# Nanobody variants against a mycobacterial ATP-binding protein

The starting design is a nanobody (VHH) modelled against a largely helical face of an ATP-binding protein from Mycobacteriaceae. All structures and binding effects here are computed, not measured.

Target sequence: MAQPDTPYVLNTTTGPETLNAIQQTLDHVWSAHDIPEMVRMYMDLAVGEIGANIIEHSGGGKPVHLRMEVRVLPESIQAIFTDDGRPSPIDLSEAEMPDGFSERGRGLAIAHRVLDELSYRRDSDGNHWTLVRSRAE

Starting nanobody: QVQLVESGGGLVQPGGSLRLSCAASGFAFRFSVMIWVRQAPGKGPEWIAYIYKGISRYRDDSTKGRFTISRDNAKNTLYLQMTSLKPEDTALYYCARFRLFRGRIDYRGPGTQVTVSS

Predicted complex (target, then binder):
Amino acid sequence: MAQPDTPYVLNTTTGPETLNAIQQTLDHVWSAHDIPEMVRMYMDLAVGEIGANIIEHSGGGKPVHLRMEVRVLPESIQAIFTDDGRPSPIDLSEAEMPDGFSERGRGLAIAHRVLDELSYRRDSDGNHWTLVRSRAE
Amino acid sequence: QVQLVESGGGLVQPGGSLRLSCAASGFAFRFSVMIWVRQAPGKGPEWIAYIYKGISRYRDDSTKGRFTISRDNAKNTLYLQMTSLKPEDTALYYCARFRLFRGRIDYRGPGTQVTVSS
Repeated sequence: MAQPDTPYVLNTTTGPETLNAIQQTLDHVWSAHDIPEMVRMYMDLAVGEIGANIIEHSGGGKPVHLRMEVRVLPESIQAIFTDDGRPSPIDLSEAEMPDGFSERGRGLAIAHRVLDELSYRRDSDGNHWTLVRSRAE
Repeated sequence: QVQLVESGGGLVQPGGSLRLSCAASGFAFRFSVMIWVRQAPGKGPEWIAYIYKGISRYRDDSTKGRFTISRDNAKNTLYLQMTSLKPEDTALYYCARFRLFRGRIDYRGPGTQVTVSS
């Protein structure tokens, strides 16, 4: 009965309740699919961080249109964010060595261990974020 | 708008215990990665532990088994339970919001002093 290729979609203008809406969409995904607990927690973390970044930075103080699609694929879970705000300041390629917080780069390393793919692209339609993680623990 | 205020520090004898608190406001605390950091006199800052939902991680063996990070999202409060305190734990302890994809702290509190001395 479930349509395996149908995405779970959130379309919204960003605001104070957007992170709650993102989490509720993820909760619907988890309730409908048999996903291991650790995989759910890692996706919640990564998706929440990208969502928060968009809400806090992409509009320059103004709301933006945000679309999130979540797909449960045979061996992975994919989340795609699209927003029409300004370019993201996040540098996914950065390898700057911090001073007394050498583990600041571990925040980025934590994100890489949480996901199999994290990418950012900007085009004429706006910002695009792709997050992919294996369904296996 | 973002505020982080630590409390619970003080003077304690070696082997003692303290529970530090960090009251947070002005941001979505329950969706944030929170971290405890300490800075001893004459030394650089040292992260201790961070937490997101049910995931926590501790820096290394120097505090392993003695310090426990936790959070109460209903109270917007972060905690650090410290036991078996040693003189080398003397430091300014502060909480901070860590941004995973920026790899850095974007907000910190003023800190609470912990002094372990007889």

Numbering runs sequentially along each chain rather than by an antibody scheme. The binder's CDR1 rests on target Leu19, Asn20 and Gln23, and CDR2 on the target helix around Met41 and Leu45. CDR3 lies between the target helices carrying Glu49 and Ile110, while the framework meets a target loop at Phe101. The binder has its own Phe101, in CDR3.

Every swap is in the binder. Each mutant is built from and compared with the baseline, the best design so far.

## CDR3 and CDR2 along the target helices

F101L/G103L changes binder Phe101, which sits against target Ala46, Glu49, Ile50 and Leu118, and Gly103, which grazes target Gly105. The predicted effect is neutral, and the baseline stays. Leu101 keeps those partners and adds target Val114 and Leu115, while Leu103 reaches target Met97, Leu108 and Ala111. The extra contacts bring no evident gain.

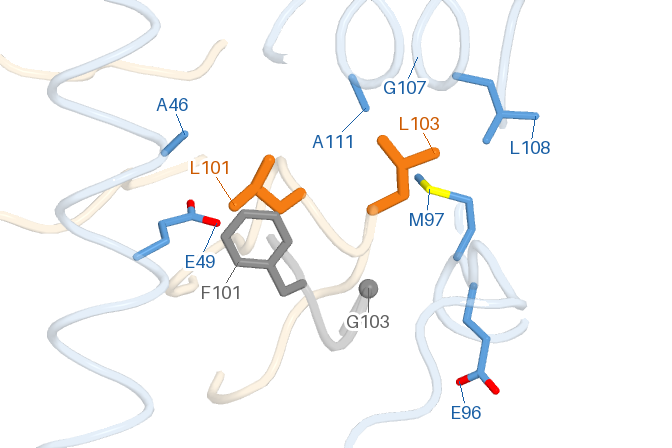
F101L/G103L near target Ala46, Glu49, Met97 and Leu108, with old side chains gray, new ones orange and target residues blue. Dashes in these pictures mark polar contacts in a single prediction; the text follows the consensus of the predictions, so the two can differ.

R99K/F101K replaces binder Arg99, salt-bridged to target Glu56, and Phe101 in its mostly nonpolar pocket. The pair is predicted to destabilize the complex and is dropped. No reliable pose emerges. Burying a lysine is a plausible cost, though the swaps are not separated.

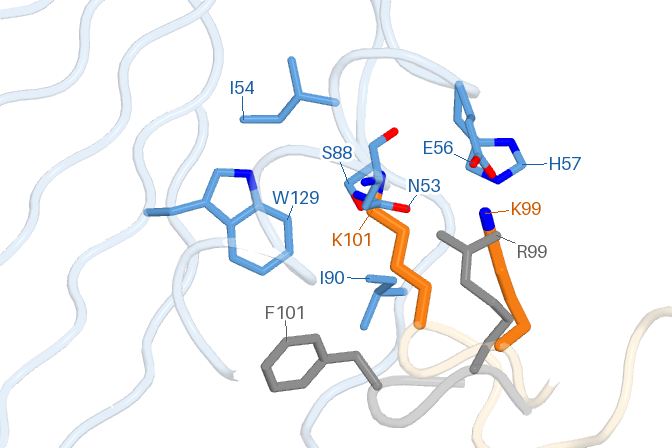
R99K/F101K laid onto the earlier design's pose, near target Asn53, Glu56 and Trp129.

R102E reverses the charge of binder Arg102, which hydrogen-bonds to target Asn53 and His57. Predicted stability is about the same, so arginine stays. Glu102 loses both bonds and only brushes target Ile90, suggesting that they contribute little.

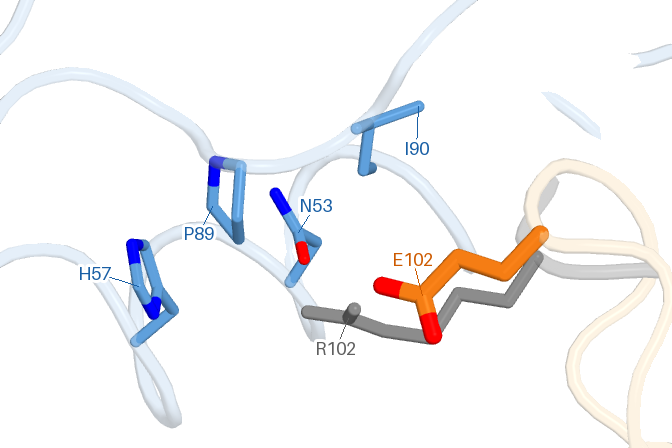
R102E beside target Asn53, His57 and Ile90.

K53N/F98Q alters binder Lys53, which pairs with target Asp44 and touches Gln23 and Met41, and binder Phe98, which rests on target Gly107. The predicted effect is strongly negative, and neither swap is kept. The binder cannot be placed with confidence; losing the salt bridge, the nonpolar ring or both may be responsible.

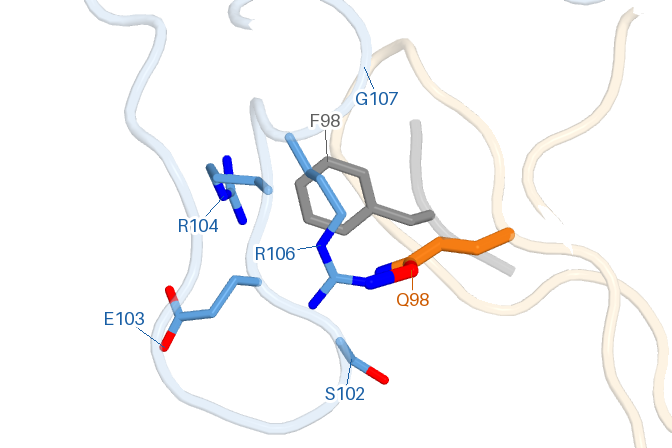
F98Q beside target Glu103, Arg106 and Gly107.

F101Y/I105D adds a hydroxyl to the binder's pocket residue and replaces Ile105, which leans on target Phe101. This mutant is predicted to destabilize the complex and is set aside. Its pose is uncertain, but both swaps bring polar groups to greasy contacts, where shedding water is probably costly.

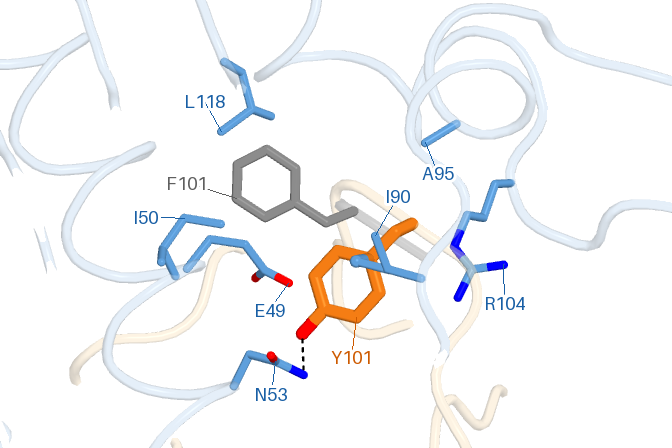
F101Y among target Glu49, Ile50, Asn53 and Leu118.

L100V shortens binder Leu100, which touches target Leu45, Glu49 and Ile110. The predicted effect is positive, and this becomes the baseline. Val100 keeps the backbone hydrogen bond to target Glu49 and nestles against Ile110 and Ala111. The smaller side chain may let the loop settle: binder Phe98 now reaches target Phe101, and binder Arg99 meets target Glu49.

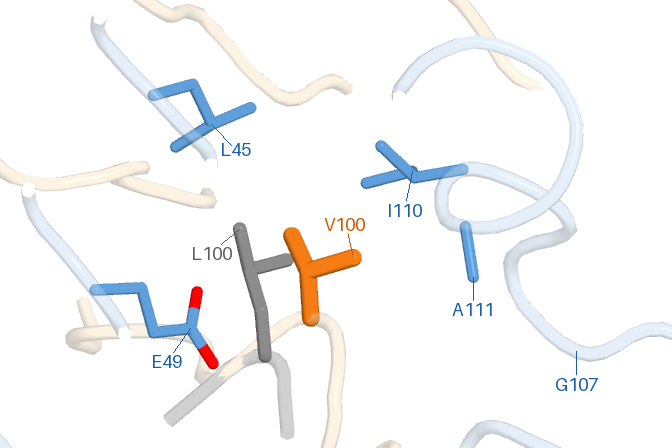
L100V between target Leu45, Glu49, Ile110 and Ala111.

## The flanking contacts

R104F/I105P changes binder Arg104, which has no steady partner, and Ile105, still against target Phe101. A large destabilization is predicted, so the baseline holds. There is no dependable pose to inspect, although proline could distort the base of CDR3.

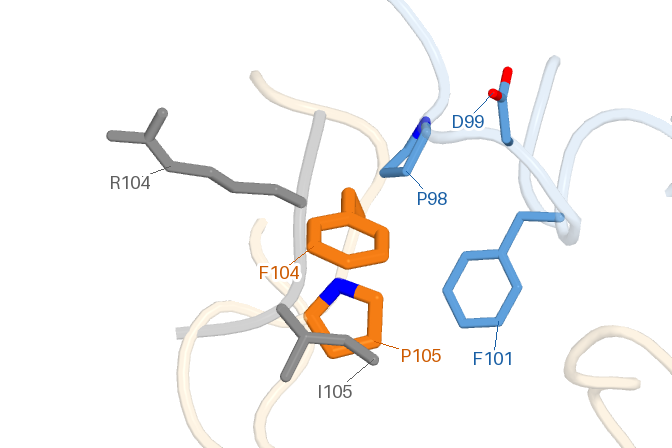
R104F/I105P near target Pro98, Asp99 and Phe101.

K53P/R102S removes binder Lys53 from target Met41 and Asp44, and binder Arg102 from its current neighbour, target Ile90. The predicted effect is strongly negative, and the pair is discarded. Placement is again uncertain. Position 102 tolerates glutamate in an earlier mutant, so suspicion falls on K53P, without proof.

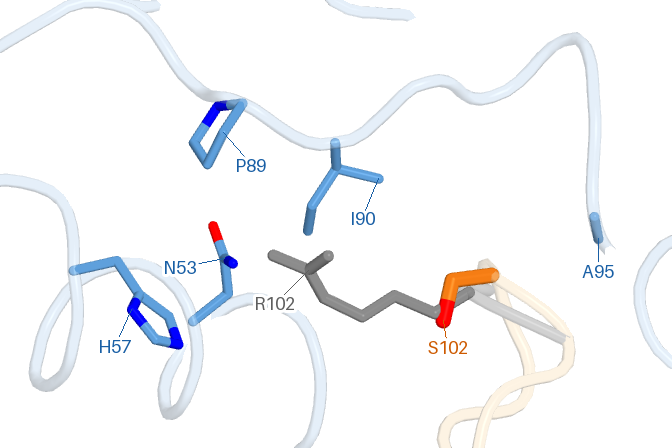
R102S near target Asn53, His57 and Ile90.

F31T/F98M replaces two binder rings: Phe31, on target Leu19, Asn20 and Gln23, and Phe98, now on target Phe101, Leu108 and Ile110. Together the swaps are predicted to destabilize the complex severely and are not kept. No clear pose results. Lost packing at either site could explain this.

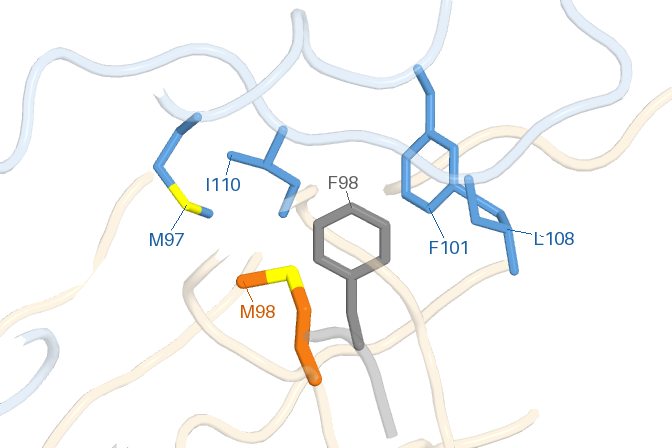
F98M among target Met97, Phe101, Leu108 and Ile110.

R57E/R102F exchanges binder Arg57, close to the like-charged target Arg113, and binder Arg102, on target Ile90. The pair is predicted to stabilize the complex and joins the baseline. Glu57 only skims target Ala109 and Arg113, while Phe102 lies against target Asn53, Ile90 and Leu92. Relief of repulsion and added nonpolar packing may both help.

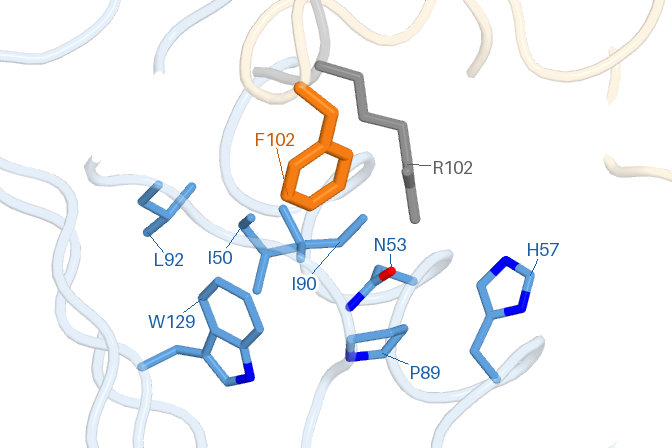
R102F among target Asn53, Ile90, Leu92 and Trp129.

## Around target Leu45 and Leu108

V100L/G103L enlarges binder Val100, against target Glu49, Ile110 and Ala111, and binder Gly103, which lacks a steady contact. The predicted effect is strongly negative, leaving the baseline unchanged. Leu100 touches target Leu45 and Ile110, and Leu103 finds target Met97. The pose shifts, and binder Trp47, Tyr50 and Phe98 lose target Leu108, perhaps because the added bulk displaces the loop.

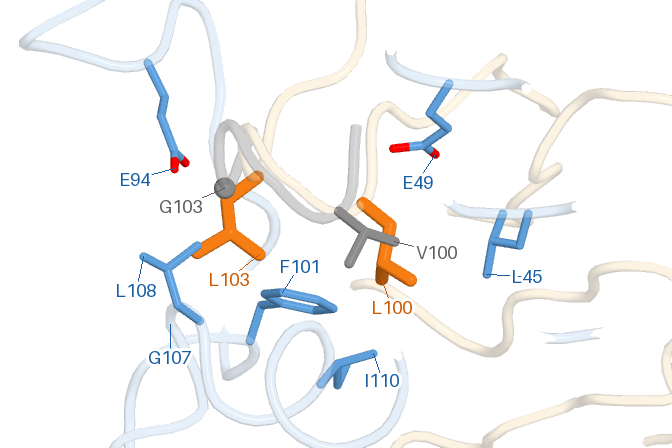
V100L/G103L near target Leu45, Glu49, Leu108 and Ile110.

F98W enlarges the ring of binder Phe98, which in this baseline rests on target Leu108. The predicted effect is neutral, and the swap is not adopted. Trp98 meets the same partner, so its extra surface apparently goes unused.

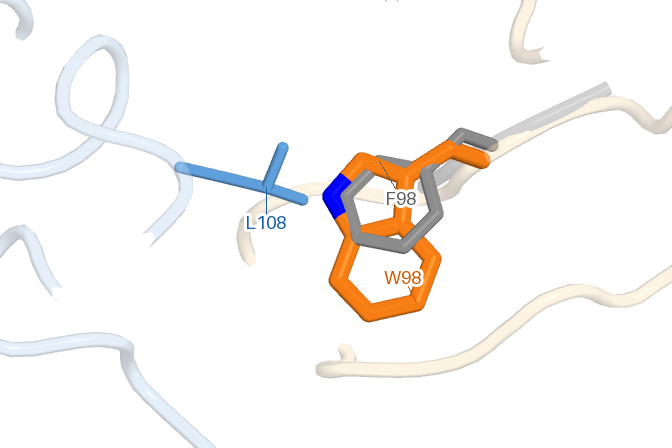
F98W beside target Leu108.

Y52N replaces binder Tyr52, which covers target Met41 and Leu45 and hydrogen-bonds to the latter's backbone. This swap alone is predicted to destabilize the complex greatly, so tyrosine stays. Asn52 hardly reaches the helix, and the pose shifts. The long aromatic side chain probably anchors CDR2.

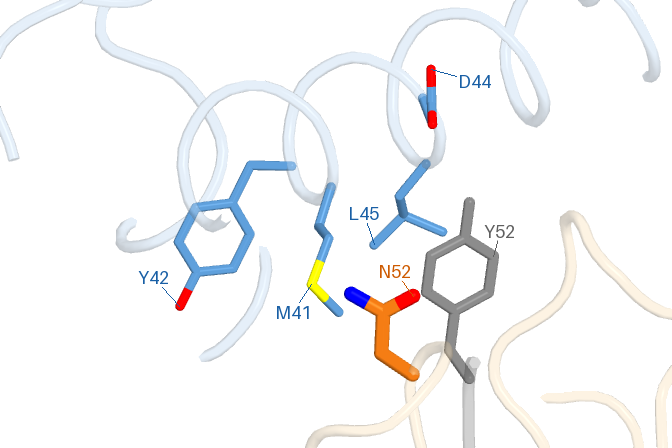
Y52N facing target Met41, Tyr42, Asp44 and Leu45.

F98L trades the binder ring on target Leu108 for a branched side chain. With a positive predicted effect, it enters the baseline. Leu98 touches target Met97, Phe101 and Leu108, and binder Val37 and Pro45 gain target Pro98. Leucine's compact shape may fit this loop better, despite some contacts lost elsewhere.

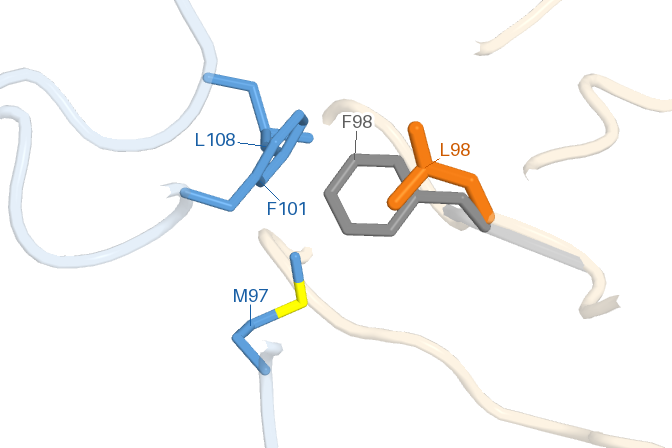
F98L among target Met97, Phe101 and Leu108.

## The CDR1 patch and the CDR3 pocket

F31Y/F101L changes binder Phe31, on target Leu19, Asn20 and Gln23, and binder Phe101, whose target pocket includes Ala46, Val114, Leu115 and Leu118. The mutant is predicted to stabilize the complex, and both swaps carry forward. Tyr31 keeps its packing and adds a hydrogen bond to target Asn20; Leu101 fits against target Ala46, Ile50, Leu115 and Leu118. Either the new bond or the pocket fit could supply the gain.

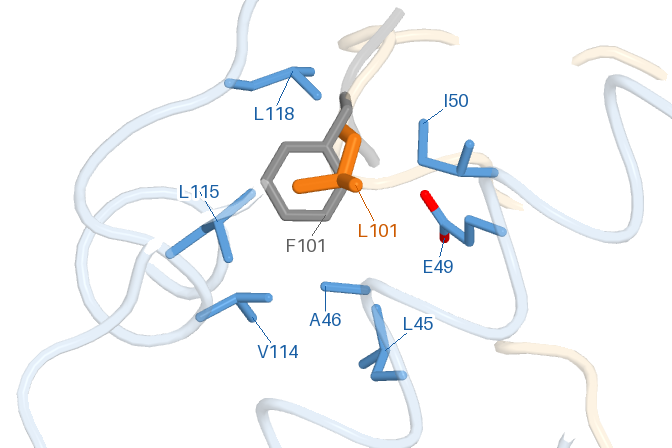
F101L among target Ala46, Ile50, Leu115 and Leu118.

Y50I/V100Y replaces binder Tyr50, which touches target Ile110 and hydrogen-bonds to Arg113, and binder Val100, between target Leu45, Ile110 and Ala111. The predicted effect is strongly negative, and both are dropped. Ile50 has no steady partner, and Tyr100 lies against target Leu19, Leu45 and Gly48. The pose shifts and CDR2 loses contacts, plausibly through crowding at 100, lost support at 50, or both.

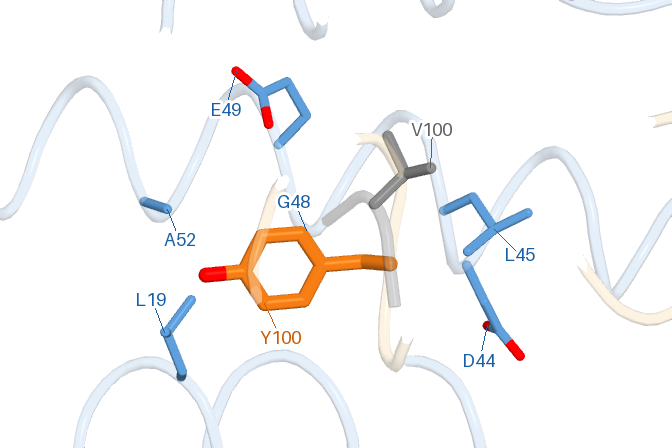
V100Y near target Leu19, Leu45 and Gly48, with the old binder laid onto the new pose.

## The whole interface

The best design carries F31Y/R57E/F98L/L100V/F101L/R102F. It is predicted to form a far more stable complex than the start, with a confidently modelled interface.

Final nanobody: QVQLVESGGGLVQPGGSLRLSCAASGFAFRYSVMIWVRQAPGKGPEWIAYIYKGISEYRDDSTKGRFTISRDNAKNTLYLQMTSLKPEDTALYYCARLRVLFGRIDYRGPGTQVTVSS

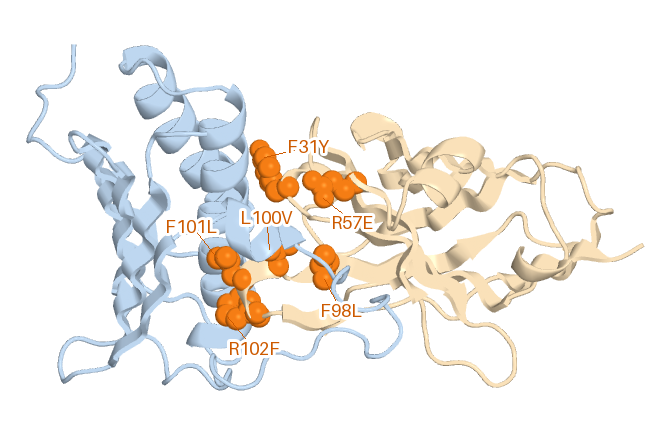
The final complex, with the target pale blue, the binder pale orange and side chains that differ from the start as orange spheres.

The predictions favor a nonpolar CDR3 of well-matched sizes: leucine at 98, valine at 100, leucine or phenylalanine at 101, and phenylalanine at 102, which in the final model meets target Ile50, Asn53 and Trp129. The binder backbone at 100 and 101 hydrogen-bonds to target Glu49, and binder Arg97 and Arg99 pair with target Glu56.

Elsewhere they favor binder tyrosines at 31, 50 and 52, each combining packing with a hydrogen bond, and complementary charges: Lys53 opposite target Asp44, and Glu57, now salt-bridged to target Arg113. They most clearly disfavor shrinking binder Tyr52 to asparagine. On the weaker evidence of paired swaps, they also disfavor a bulky ring at 100, polar groups at 101 or 105, proline at 53 or 105, and losing Lys53 or the ring at 31.